# Antibody Fv variants against a Streptosporangiales histidine kinase

The target is a histidine kinase from Streptosporangiales, possibly a single domain of it.

Target sequence: MRGGQSLAEALEGCLAEWSEQTGIAVETWALPATDVPSPVSSGVMTTMREALSNVEKHSRARTVSVAVTVGRSGLRMTISDNGQGFTLTRAGRGIARMRAAFAEIGGSLSVSSVLGEGTTVTGTVPTRR

Starting Fv, numbered sequentially along each chain: VH: EVQLVQSGAEVKKPGSSVKVSCKASGGTSSNQYISWVRQAPGQGLEWMGGIILKFGHTNYAQKFQGRVTITADESTSTAYMELSSLRSEDTAVYYCARSDTGNVFLLESWGQGTLVTVSS VL: NFMLTQPHSVSESPGKTVTISCTRSSGDILELYVYWYQQRPGSAPTTVIYRNNKRASGVPDRFSGSIDSSSNSASLTISGLKTEDEADYYCQSFDADINDIVFGGGTKLTVL

Structure prediction before any mutation:
């Protein structure tokens, strides 16, 4: 049915490679089963790479959990680490880049971080007409 | 191929705890995830939680949060599930199952099951 | 939270085709992959279908999986039914909102 590399396959490859390179475990709980438009796929991959870079550089996490789903109402992405967390007043350019990437594809993205508990990035892209 | 071998059947009284072991024999990768799934007599399968064997990171199903404790010993490639405050409705076969952490929801290999009977 | 509903039992004659349904109670069946397990009496489950429609290693091609978005359901289809196919069958998916692996109630397949 699908030709070429799907978003699910791209995510799976990206996560496996990143996990091998960093030694940080990735728990993948969901990968999308349906196609998305190329701009949406690109925005998701850009955001994933930035979120994983933040985990590697800033979190001291040993694990990250990932879920990306696509349903009739659109795409949802959650990336959660069990690292040290941070206060949102110290949010950097990486979070701004992720928000911009999702805004460009018609979505929104939020970051929740609690000192001592970790950081969660949640993105949504509603279905367009 | 790696096999999952579980500890033997147990009979327990209400209010007590049970601890079931699951040993992964053979070559074990750092990406091994061990899930625990139970099955009451004549009933379906129910996921309880799981653990990354190497790192000890756990996930618990909401229903079992606070009653189940999952641990691991990487040196022996063994995961443990302890269920506390046992009731008669906890009588079930308890299975462990293995998946890759990059594909947690695919339960690739299953242990033989451990019958836990809770009776007064 | 959603449930996966399966018929309690199905039966069919050898050589025929049976379809076992798995209906998601809320949300969208397309949202997440569906998996299928076979469990013979006294034995642990084994995987037969993963990621909606892919056969596990060693599973005959007469086993197939499909999704029907209009009925919000998945199906396991077994053609050329054999007596050795007599077992319990479970569908499974994932609830990403609460990080919970969800099983269907199971279907007993009888081959008459």
């Amino acid at each position: 049915m699908r030709g070429g590399q799907s978003l699910a396959e791209a995510l799976e490859g990206c996560l496996a490679e990143w996990s091998e390179q960093t030694g940080i475990a990735v728990e993948t709980w969901a990968l999308p089963a349906t196609d998305v438009p190329s701009p949406v796929s690109s925005g998701v991959m850009t955001t994933m790479r930035e979120a994983l870079s933040n985990v590697e550089k800033h979190s001291r996490a040993r694990t990250v959990s990932v879920a990306v789903t696509v349903g009739r109402s659109g795409l949802r992405m959650t990336i959660s680490d069990n690292g040290q967390g941070f206060t949102l007043t110290r949010a950097g350019r990486g979070i701004a880049r992720m928000r911009a990437a999702f805004a460009e594809i018609g979505g929104s993205l939020s970051v929740s971080s609690v000192l001592g508990e970790g950081t969660t990035v949640t993105g949504t892209v509603p279905t367009r007409r | 191929e790696v096999q999952l071998v579980q500890s033997g059947a147990e009979v327990k009284k209400p209010g007590s705890s049970v601890k079931v072991s699951c040993k992964a024999s053979g070559g074990t990768s750092s990406n091994q995830y061990i899930s625990w799934v139970r099955q009451a007599p004549g009933q379906g399968l129910e996921w309880m939680g799981g653990i990354i064997l190497k790192f000890g990171h756990t996930n618990y199903a909401q229903k079992f949060q606070g009653r189940v404790t999952i641990t691991a010993d990487e040196s022996t490639s063994t995961a443990y599930m302890e269920l506390s405050s046992l009731r008669s409705e906890d009588t079930a076969v308890y299975y462990c199952a293995r998946s890759d952490t990059g594909n947690v929801f695919l339960l690739e290999s299953w242990g033989q099951g451990t019958l836990v009977t809770v009776s007064s | 939270n959603f449930m996966l509903t399966q018929p309690h039992s199905v039966s069919e004659s050898p050589g025929k085709t049976v379809t076992i349904s798995c209906t998601r109670s809320s949300g969208d069946i397309l949202e997440l992959y569906v998996y299928w397990y076979q469990q013979r009496p006294g034995s642990a489950p084994t995987t037969v279908i993963y990621r909606n429609n892919k056969r596990a290693s060693g599973v005959p091609d007469r086993f197939s999986g499909s999704i029907d978005s209009s009925s919000n359901s998945a199906s396991l289809t077994i053609s050329g039914l054999k007596t050795e196919d007599e077992a319990d069958y479970y569908c499974q998916s994932f609830d990403a909102d609460i990080n919970d692996i969800v099983f269907g109630g199971g279907t007993k397949l009888t081959v008459l």

All structures and changes in binding described here are computed predictions, not experimental observations.

## Trial 1: heavy-chain N59F + light-chain D97N

With heavy-chain N59F + light-chain D97N, the Fv is predicted to bind far more weakly than the starting design. Heavy-chain N59, in CDR-H2, hydrogen bonds to target E27 and rests against target W29, while light-chain D97, in CDR-L3, forms a salt bridge with target R76.

Phenylalanine cannot make that side-chain hydrogen bond, and asparagine lacks the charge for a salt bridge. Either loss could matter, but the variant cannot be placed reliably on the target, so its contacts are unknown. The starting design remains the best design so far.

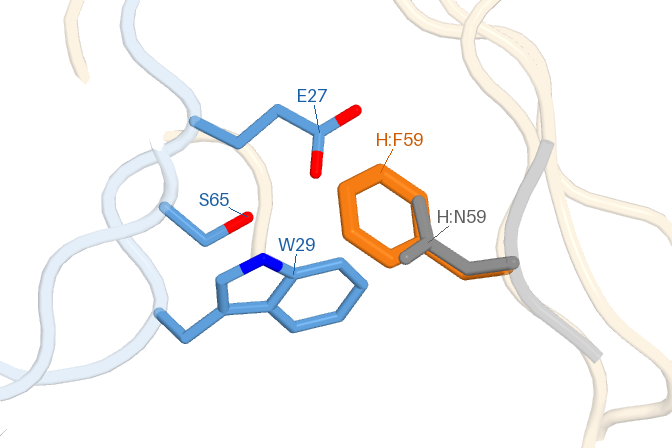
Heavy-chain N59F, with the variant laid onto the earlier design's pose, showing the old side chain in gray, the new one in orange and target E27, W29 and S65 in blue. In every panel, a dashed line is a polar contact in that particular model; a bond that most other predictions lack is treated as absent in the text.

## Trial 2: heavy-chain G102T

Heavy-chain G102T leaves predicted binding about the same. The glycine, in CDR-H3, only grazes target V26 and T28. With threonine there, hydrogen bonds involving the backbone form to both residues.

New hydrogen bonds need not bring a net gain, perhaps because the groups involved give up bonds to water to make them. The swap is not carried forward.

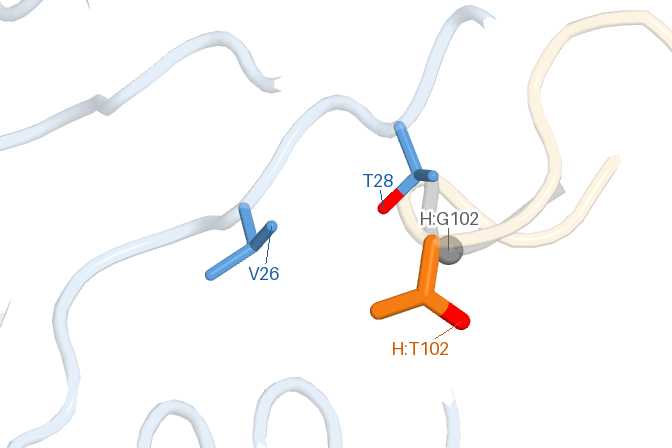
Heavy-chain G102T beside target V26 and T28.

## Trial 3: light-chain D28L + Y33A

The light-chain pair D28L + Y33A comes out far behind in the prediction. Both positions lie in CDR-L1. Light-chain D28 lies against target G71 and R72, forming a salt bridge with the arginine and a hydrogen bond to its backbone. Light-chain Y33 covers target L31 and A33.

Leucine removes the negative charge, and alanine removes the aromatic ring. Together they plausibly loosen this loop's hold, though the variant has no dependable pose to show how. Neither swap is kept.

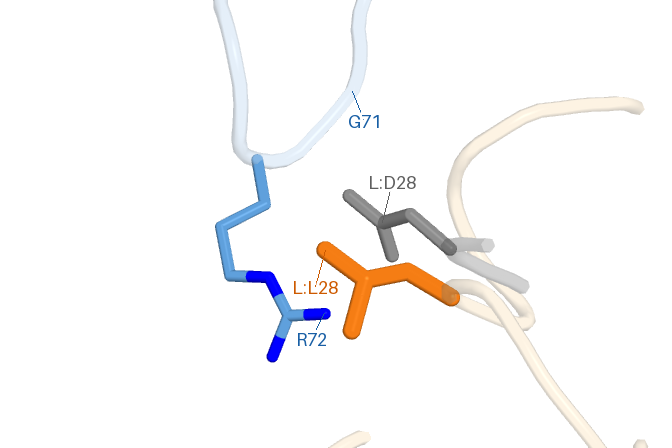
Light-chain D28L with target G71 and R72.

## Trial 4: heavy-chain G102L + light-chain L30W

The predicted effect of heavy-chain G102L + light-chain L30W is large and positive. Where glycine offers no side chain, heavy-chain L102 reaches target L15 and A16 on a helix and V26 on a strand. In CDR-L1, light-chain L30 only skims target A33, T34 and V70, whereas the tryptophan settles against target T34, G71 and R72.

Nearby, light-chain D28 gives up its contact with target G71 and its hydrogen bond to the R72 backbone. Light-chain E31 now meets target G71, and light-chain F94 meets target A30.

Both swaps turn a marginal contact into fuller packing, with leucine on a hydrophobic patch and the broad tryptophan ring across target loops. That is a likely source of the gain, although their shares cannot be separated. Both are carried forward in the new best design so far.

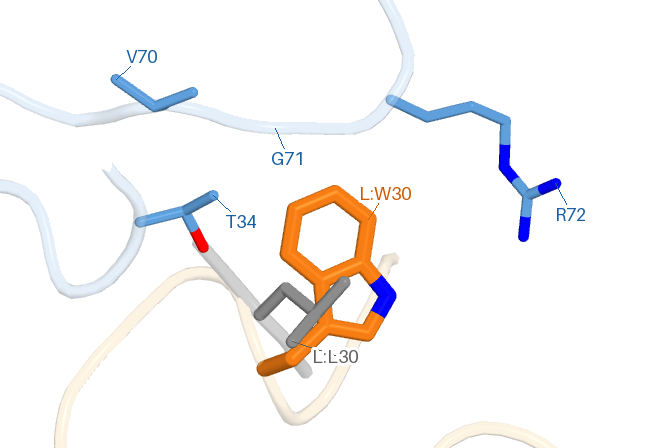
Light-chain L30W with target T34, V70, G71 and R72.

## Trial 5: light-chain R51G

A variant carrying light-chain R51G is predicted to bind more weakly than the best design so far. The arginine, in CDR-L2, forms a salt bridge with E12 on a target helix, and glycine makes no lasting contact in its place.

The lost charge pair is the simplest explanation, though glycine may also make the loop more flexible. The arginine stays.

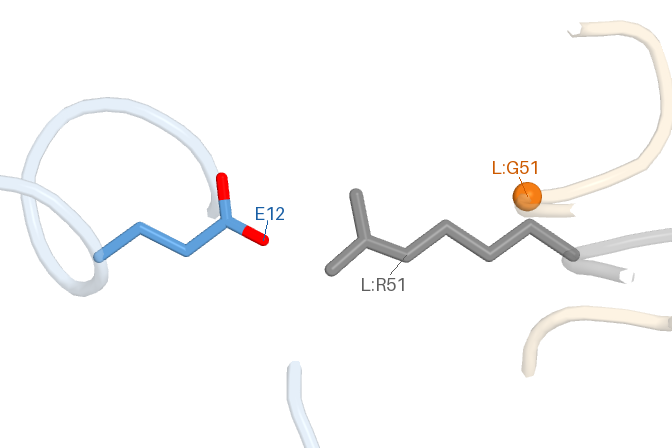
Light-chain R51G and target E12.

## Trial 6: heavy-chain L102S + light-chain F94W

Heavy-chain L102S + light-chain F94W has a strongly negative predicted effect. The small, polar serine loses the leucine's contacts with target L15 and A16 and only brushes target V26 and T28, much as glycine does. In CDR-L3, light-chain W94 keeps the phenylalanine's contacts with target W29 and A30 and adds target A67. Elsewhere, light-chain W30 loses target G71.

Uncovering the hydrophobic patch is a plausible cost, but the bulkier ring at light-chain 94 could also contribute. Both swaps are dropped.

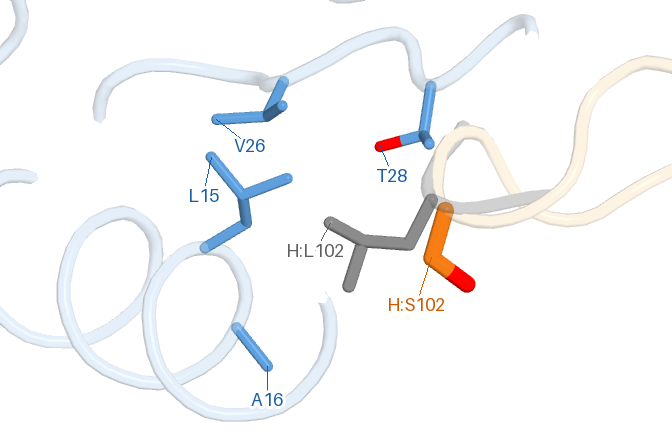
Heavy-chain L102S with target L15, A16, V26 and T28.

## Trial 7: heavy-chain H57N + V104P

Heavy-chain H57N + V104P comes out behind in the prediction. In CDR-H2, the histidine hydrogen bonds to target E27 and touches target T63. Asparagine stays against T63 and moves its hydrogen bond there. In CDR-H3, the valine contacts target E27 and W29 and pairs its backbone with that of target T28. Proline, which has no backbone NH, touches T28 and W29 without that bond.

Heavy-chain T101 gains a contact with target E27, and heavy-chain L102 gains a backbone hydrogen bond with target V26. However, heavy-chain N59 loses its bond to target E27, heavy-chain W47 leaves target W29, and light-chain F94 leaves target A30. Reduced hydrogen bonding around target E27 may be the cost, but it cannot be assigned to one swap. Neither is retained.

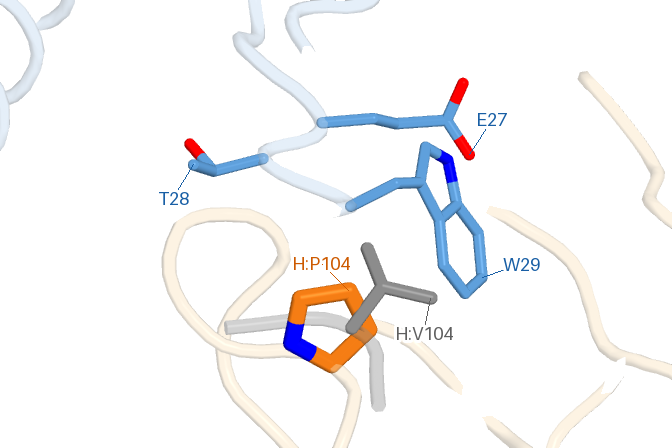
Heavy-chain V104P alongside target E27, T28 and W29.

## Trial 8: heavy-chain I52N

For heavy-chain I52N, the predicted effect is negative. The CDR-H2 isoleucine sits against target E27 and T63, and asparagine replaces this packing with a hydrogen bond to E27. Heavy-chain N59 loses its own bond to that glutamate, so one donor simply takes over from another.

Heavy-chain Y33 and T101 pick up contacts with target E27, as does heavy-chain F105 with target A30, but these apparently do not make up for the isoleucine's nonpolar fit. The best design so far is unchanged.

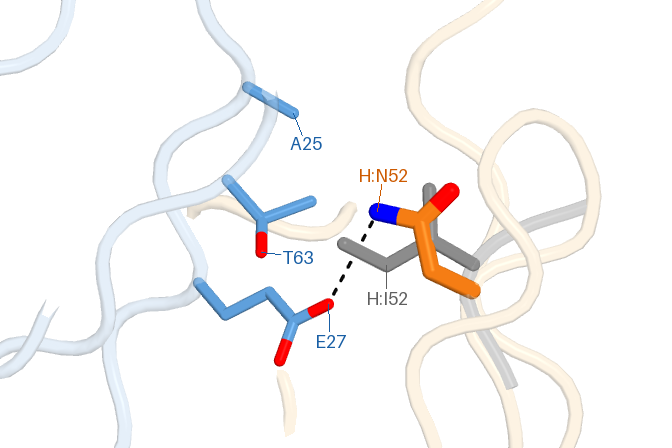
Heavy-chain I52N with target A25, E27 and T63.

## Trial 9: heavy-chain N31R + light-chain R51D

Combining heavy-chain N31R + light-chain R51D gives an Fv predicted to bind much more weakly. Heavy-chain N31, in CDR-H1, makes only glancing contact with target S19 and A25. The arginine lies against target W29, but the Fv as a whole adopts a different pose, so this is not a simple addition to the old interface.

Light-chain D51 has no stable target contact. The swap removes the salt bridge to target E12 and would put like charges near each other in the original pose. That fits the result for light-chain R51G, though either swap might drive the change of pose. Neither is kept.

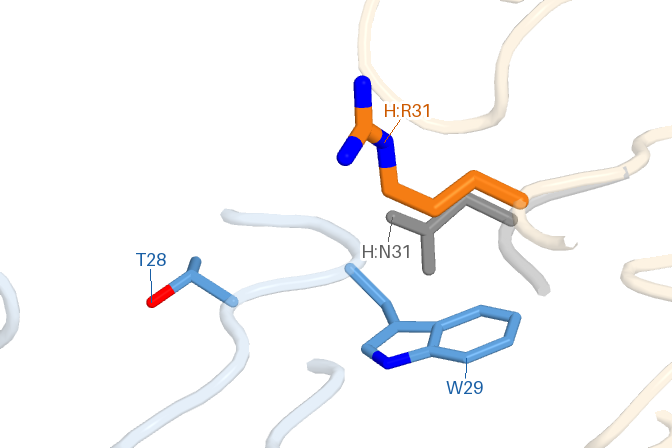
Heavy-chain N31R with target T28 and W29, with the old binder laid onto the new pose.

## Trial 10: heavy-chain L102Y

Heavy-chain L102Y falls far behind the best design so far in the prediction. Leucine fits against target L15, A16 and V26. Tyrosine keeps only the A16 packing, while forming backbone hydrogen bonds with target V26 and T28.

Heavy-chain V104 loses its contact with target E27 and its backbone bond with target T28. Light-chain W30 loses target T34, and heavy-chain F105 gains target A30. The large, flat ring seems to fit the patch poorly and disturb its neighbours. As with threonine, backbone bonds here appear to be no substitute for the leucine's packing, and leucine stays.

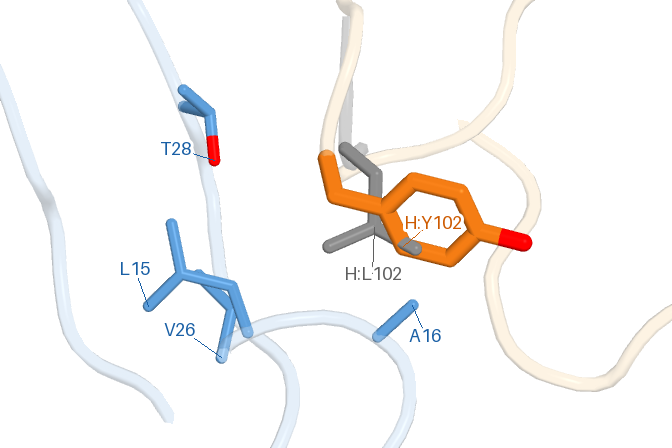
Heavy-chain L102Y with target L15, A16, V26 and T28.

## Trial 11: heavy-chain T101N + light-chain W30Y

With heavy-chain T101N + light-chain W30Y, predicted binding is weaker. In CDR-H3, asparagine reproduces the threonine's hydrogen bonds to the backbone of target V26 and T28. Light-chain Y30 still touches target T34 and G71 but lacks the tryptophan's contact with target R72. Light-chain D28 regains its bond to that arginine's backbone, and heavy-chain F105 reaches target A30.

The smaller ring may cover the target loop less well, although a cost from the asparagine cannot be excluded. Both swaps are set aside.

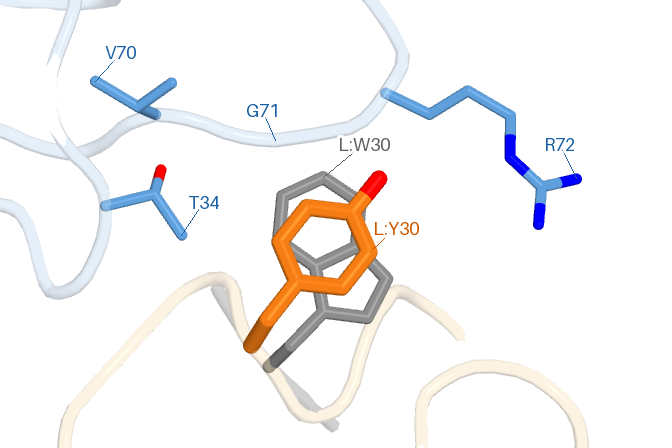
Light-chain W30Y with target T34, V70, G71 and R72.

## Trial 12: heavy-chain F55D + V104I

Heavy-chain F55D + V104I comes out about level in the prediction. The CDR-H2 phenylalanine lies against target A25, R62 and T63, whereas aspartate hydrogen bonds to T63. Isoleucine keeps the valine's contacts with target E27 and W29 but not its backbone bond with target T28.

Heavy-chain Y33 and light-chain I101 lose target W29, heavy-chain I52 loses target T63, and light-chain Y33 gains target L31. The contacts do not readily explain why these losses cost so little. Both positions may be tolerant, or the swaps may offset each other. Neither is carried forward.

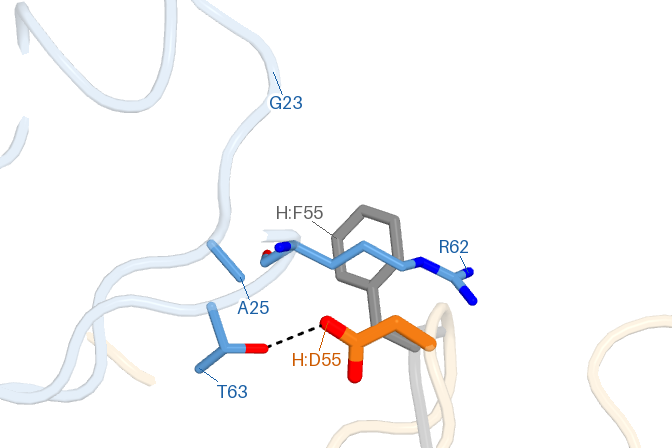
Heavy-chain F55D with target G23, A25, R62 and T63.

## Trial 13: heavy-chain F105V

With heavy-chain F105V, the Fv is predicted to bind more tightly. This CDR-H3 position touches target W29 as either phenylalanine or valine, so the contact changes lie elsewhere. Light-chain Y33 gains packing against target L31 and a hydrogen bond to the backbone of target P32, while light-chain W30 loses target T34.

The smaller side chain may let CDR-L1 settle more favorably while preserving a hydrophobic contact with target W29. The swap joins heavy-chain G102L and light-chain L30W in the best design so far.

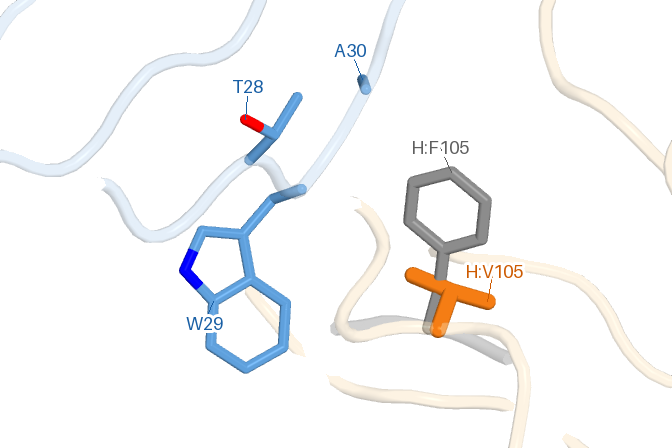
Heavy-chain F105V with target T28, W29 and A30.

## Trial 14: light-chain F94G

The predicted effect of light-chain F94G is large and negative. The CDR-L3 phenylalanine rests against target W29 and A30, and the glycine variant has no reliable placement on the target.

Removing the ring probably leaves a gap in the hydrophobic group around target W29 and may also loosen the loop. Phenylalanine is retained.

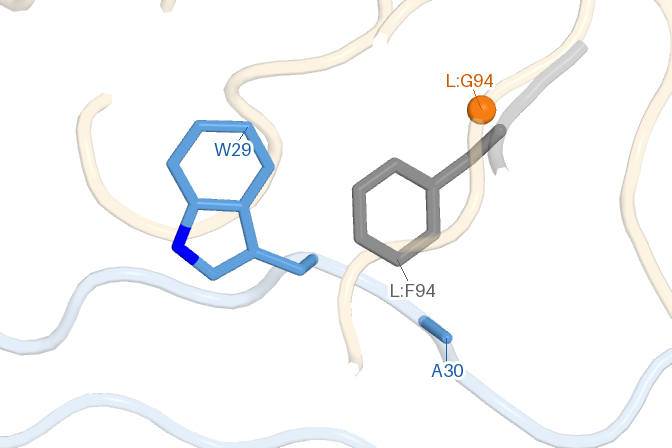
Light-chain F94G with target W29 and A30, with the variant laid onto the earlier design's pose.

## Trial 15: heavy-chain V104Y + light-chain Y33F

Heavy-chain V104Y + light-chain Y33F comes out far behind in the prediction. Heavy-chain Y104 keeps the valine's contacts with target E27 and W29 and its backbone bond with target T28. Light-chain F33 still meets target L31 and A33 and adds packing against target A8 and P32, but without a hydroxyl it loses the hydrogen bond to the P32 backbone.

Light-chain D28 gains packing with target R72, light-chain L32 shifts from target T69 to A30, and heavy-chain I52 loses target T63. The missing hydroxyl, crowding by heavy-chain Y104, or both could be responsible. Neither swap is kept.

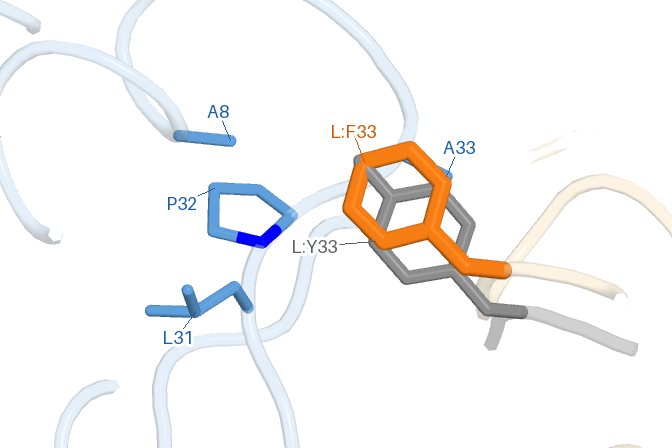
Light-chain Y33F with target A8, L31, P32 and A33.

## Heavy-chain G102L + F105V + light-chain L30W

The best design overall carries heavy-chain G102L + F105V + light-chain L30W. It is predicted to bind far more tightly than the starting design, and its interface is modelled with confidence.

Final sequence: VH: EVQLVQSGAEVKKPGSSVKVSCKASGGTSSNQYISWVRQAPGQGLEWMGGIILKFGHTNYAQKFQGRVTITADESTSTAYMELSSLRSEDTAVYYCARSDTLNVVLLESWGQGTLVTVSS VL: NFMLTQPHSVSESPGKTVTISCTRSSGDIWELYVYWYQQRPGSAPTTVIYRNNKRASGVPDRFSGSIDSSSNSASLTISGLKTEDEADYYCQSFDADINDIVFGGGTKLTVL

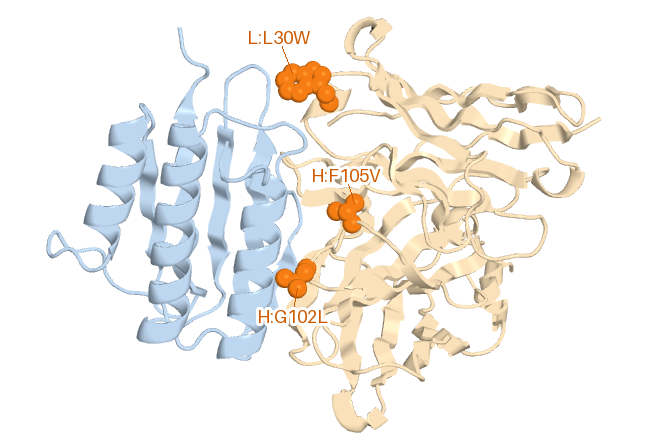
The whole final complex, with the target in pale blue, the binder in pale orange and the side chains that differ from the start as orange spheres.

## What the predictions favor

The predictions favor a close hydrophobic fit around target W29, supplied by heavy-chain Y33, W47, V104 and V105 and light-chain F94 and I101. Size matters by position: light-chain 94 does far better with phenylalanine than glycine, while heavy-chain 105 prefers valine to phenylalanine. At the patch formed by target L15, A16 and V26, the favored residue at heavy-chain 102 is leucine, a medium-sized aliphatic side chain.

Along the target strand, the favored arrangement has heavy-chain T101 and V104 bonded to the backbone, with hydrogen-bond donors at heavy-chain 57 and 59 and a nonpolar isoleucine at heavy-chain 52 around target E27. On the light chain, it has a positive charge at 51 for target E12, an acid at 28 for target R72, tryptophan at 30 over target G71 and R72, and tyrosine at 33 bonded to the target P32 backbone. Among these positions, only heavy-chain 52 and light-chain 51 are tested alone, so the other preferences are less certain.

The predictions argue against tyrosine at heavy-chain 102, asparagine at heavy-chain 52, and removing the light-chain R51 charge or F94 ring. Paired swaps also cast doubt on serine at heavy-chain 102 and on proline or tyrosine at heavy-chain 104. Where a nonpolar side chain already fits, as at heavy-chain 52 and 102, the predictions favor keeping that packing over trading it for hydrogen bonds.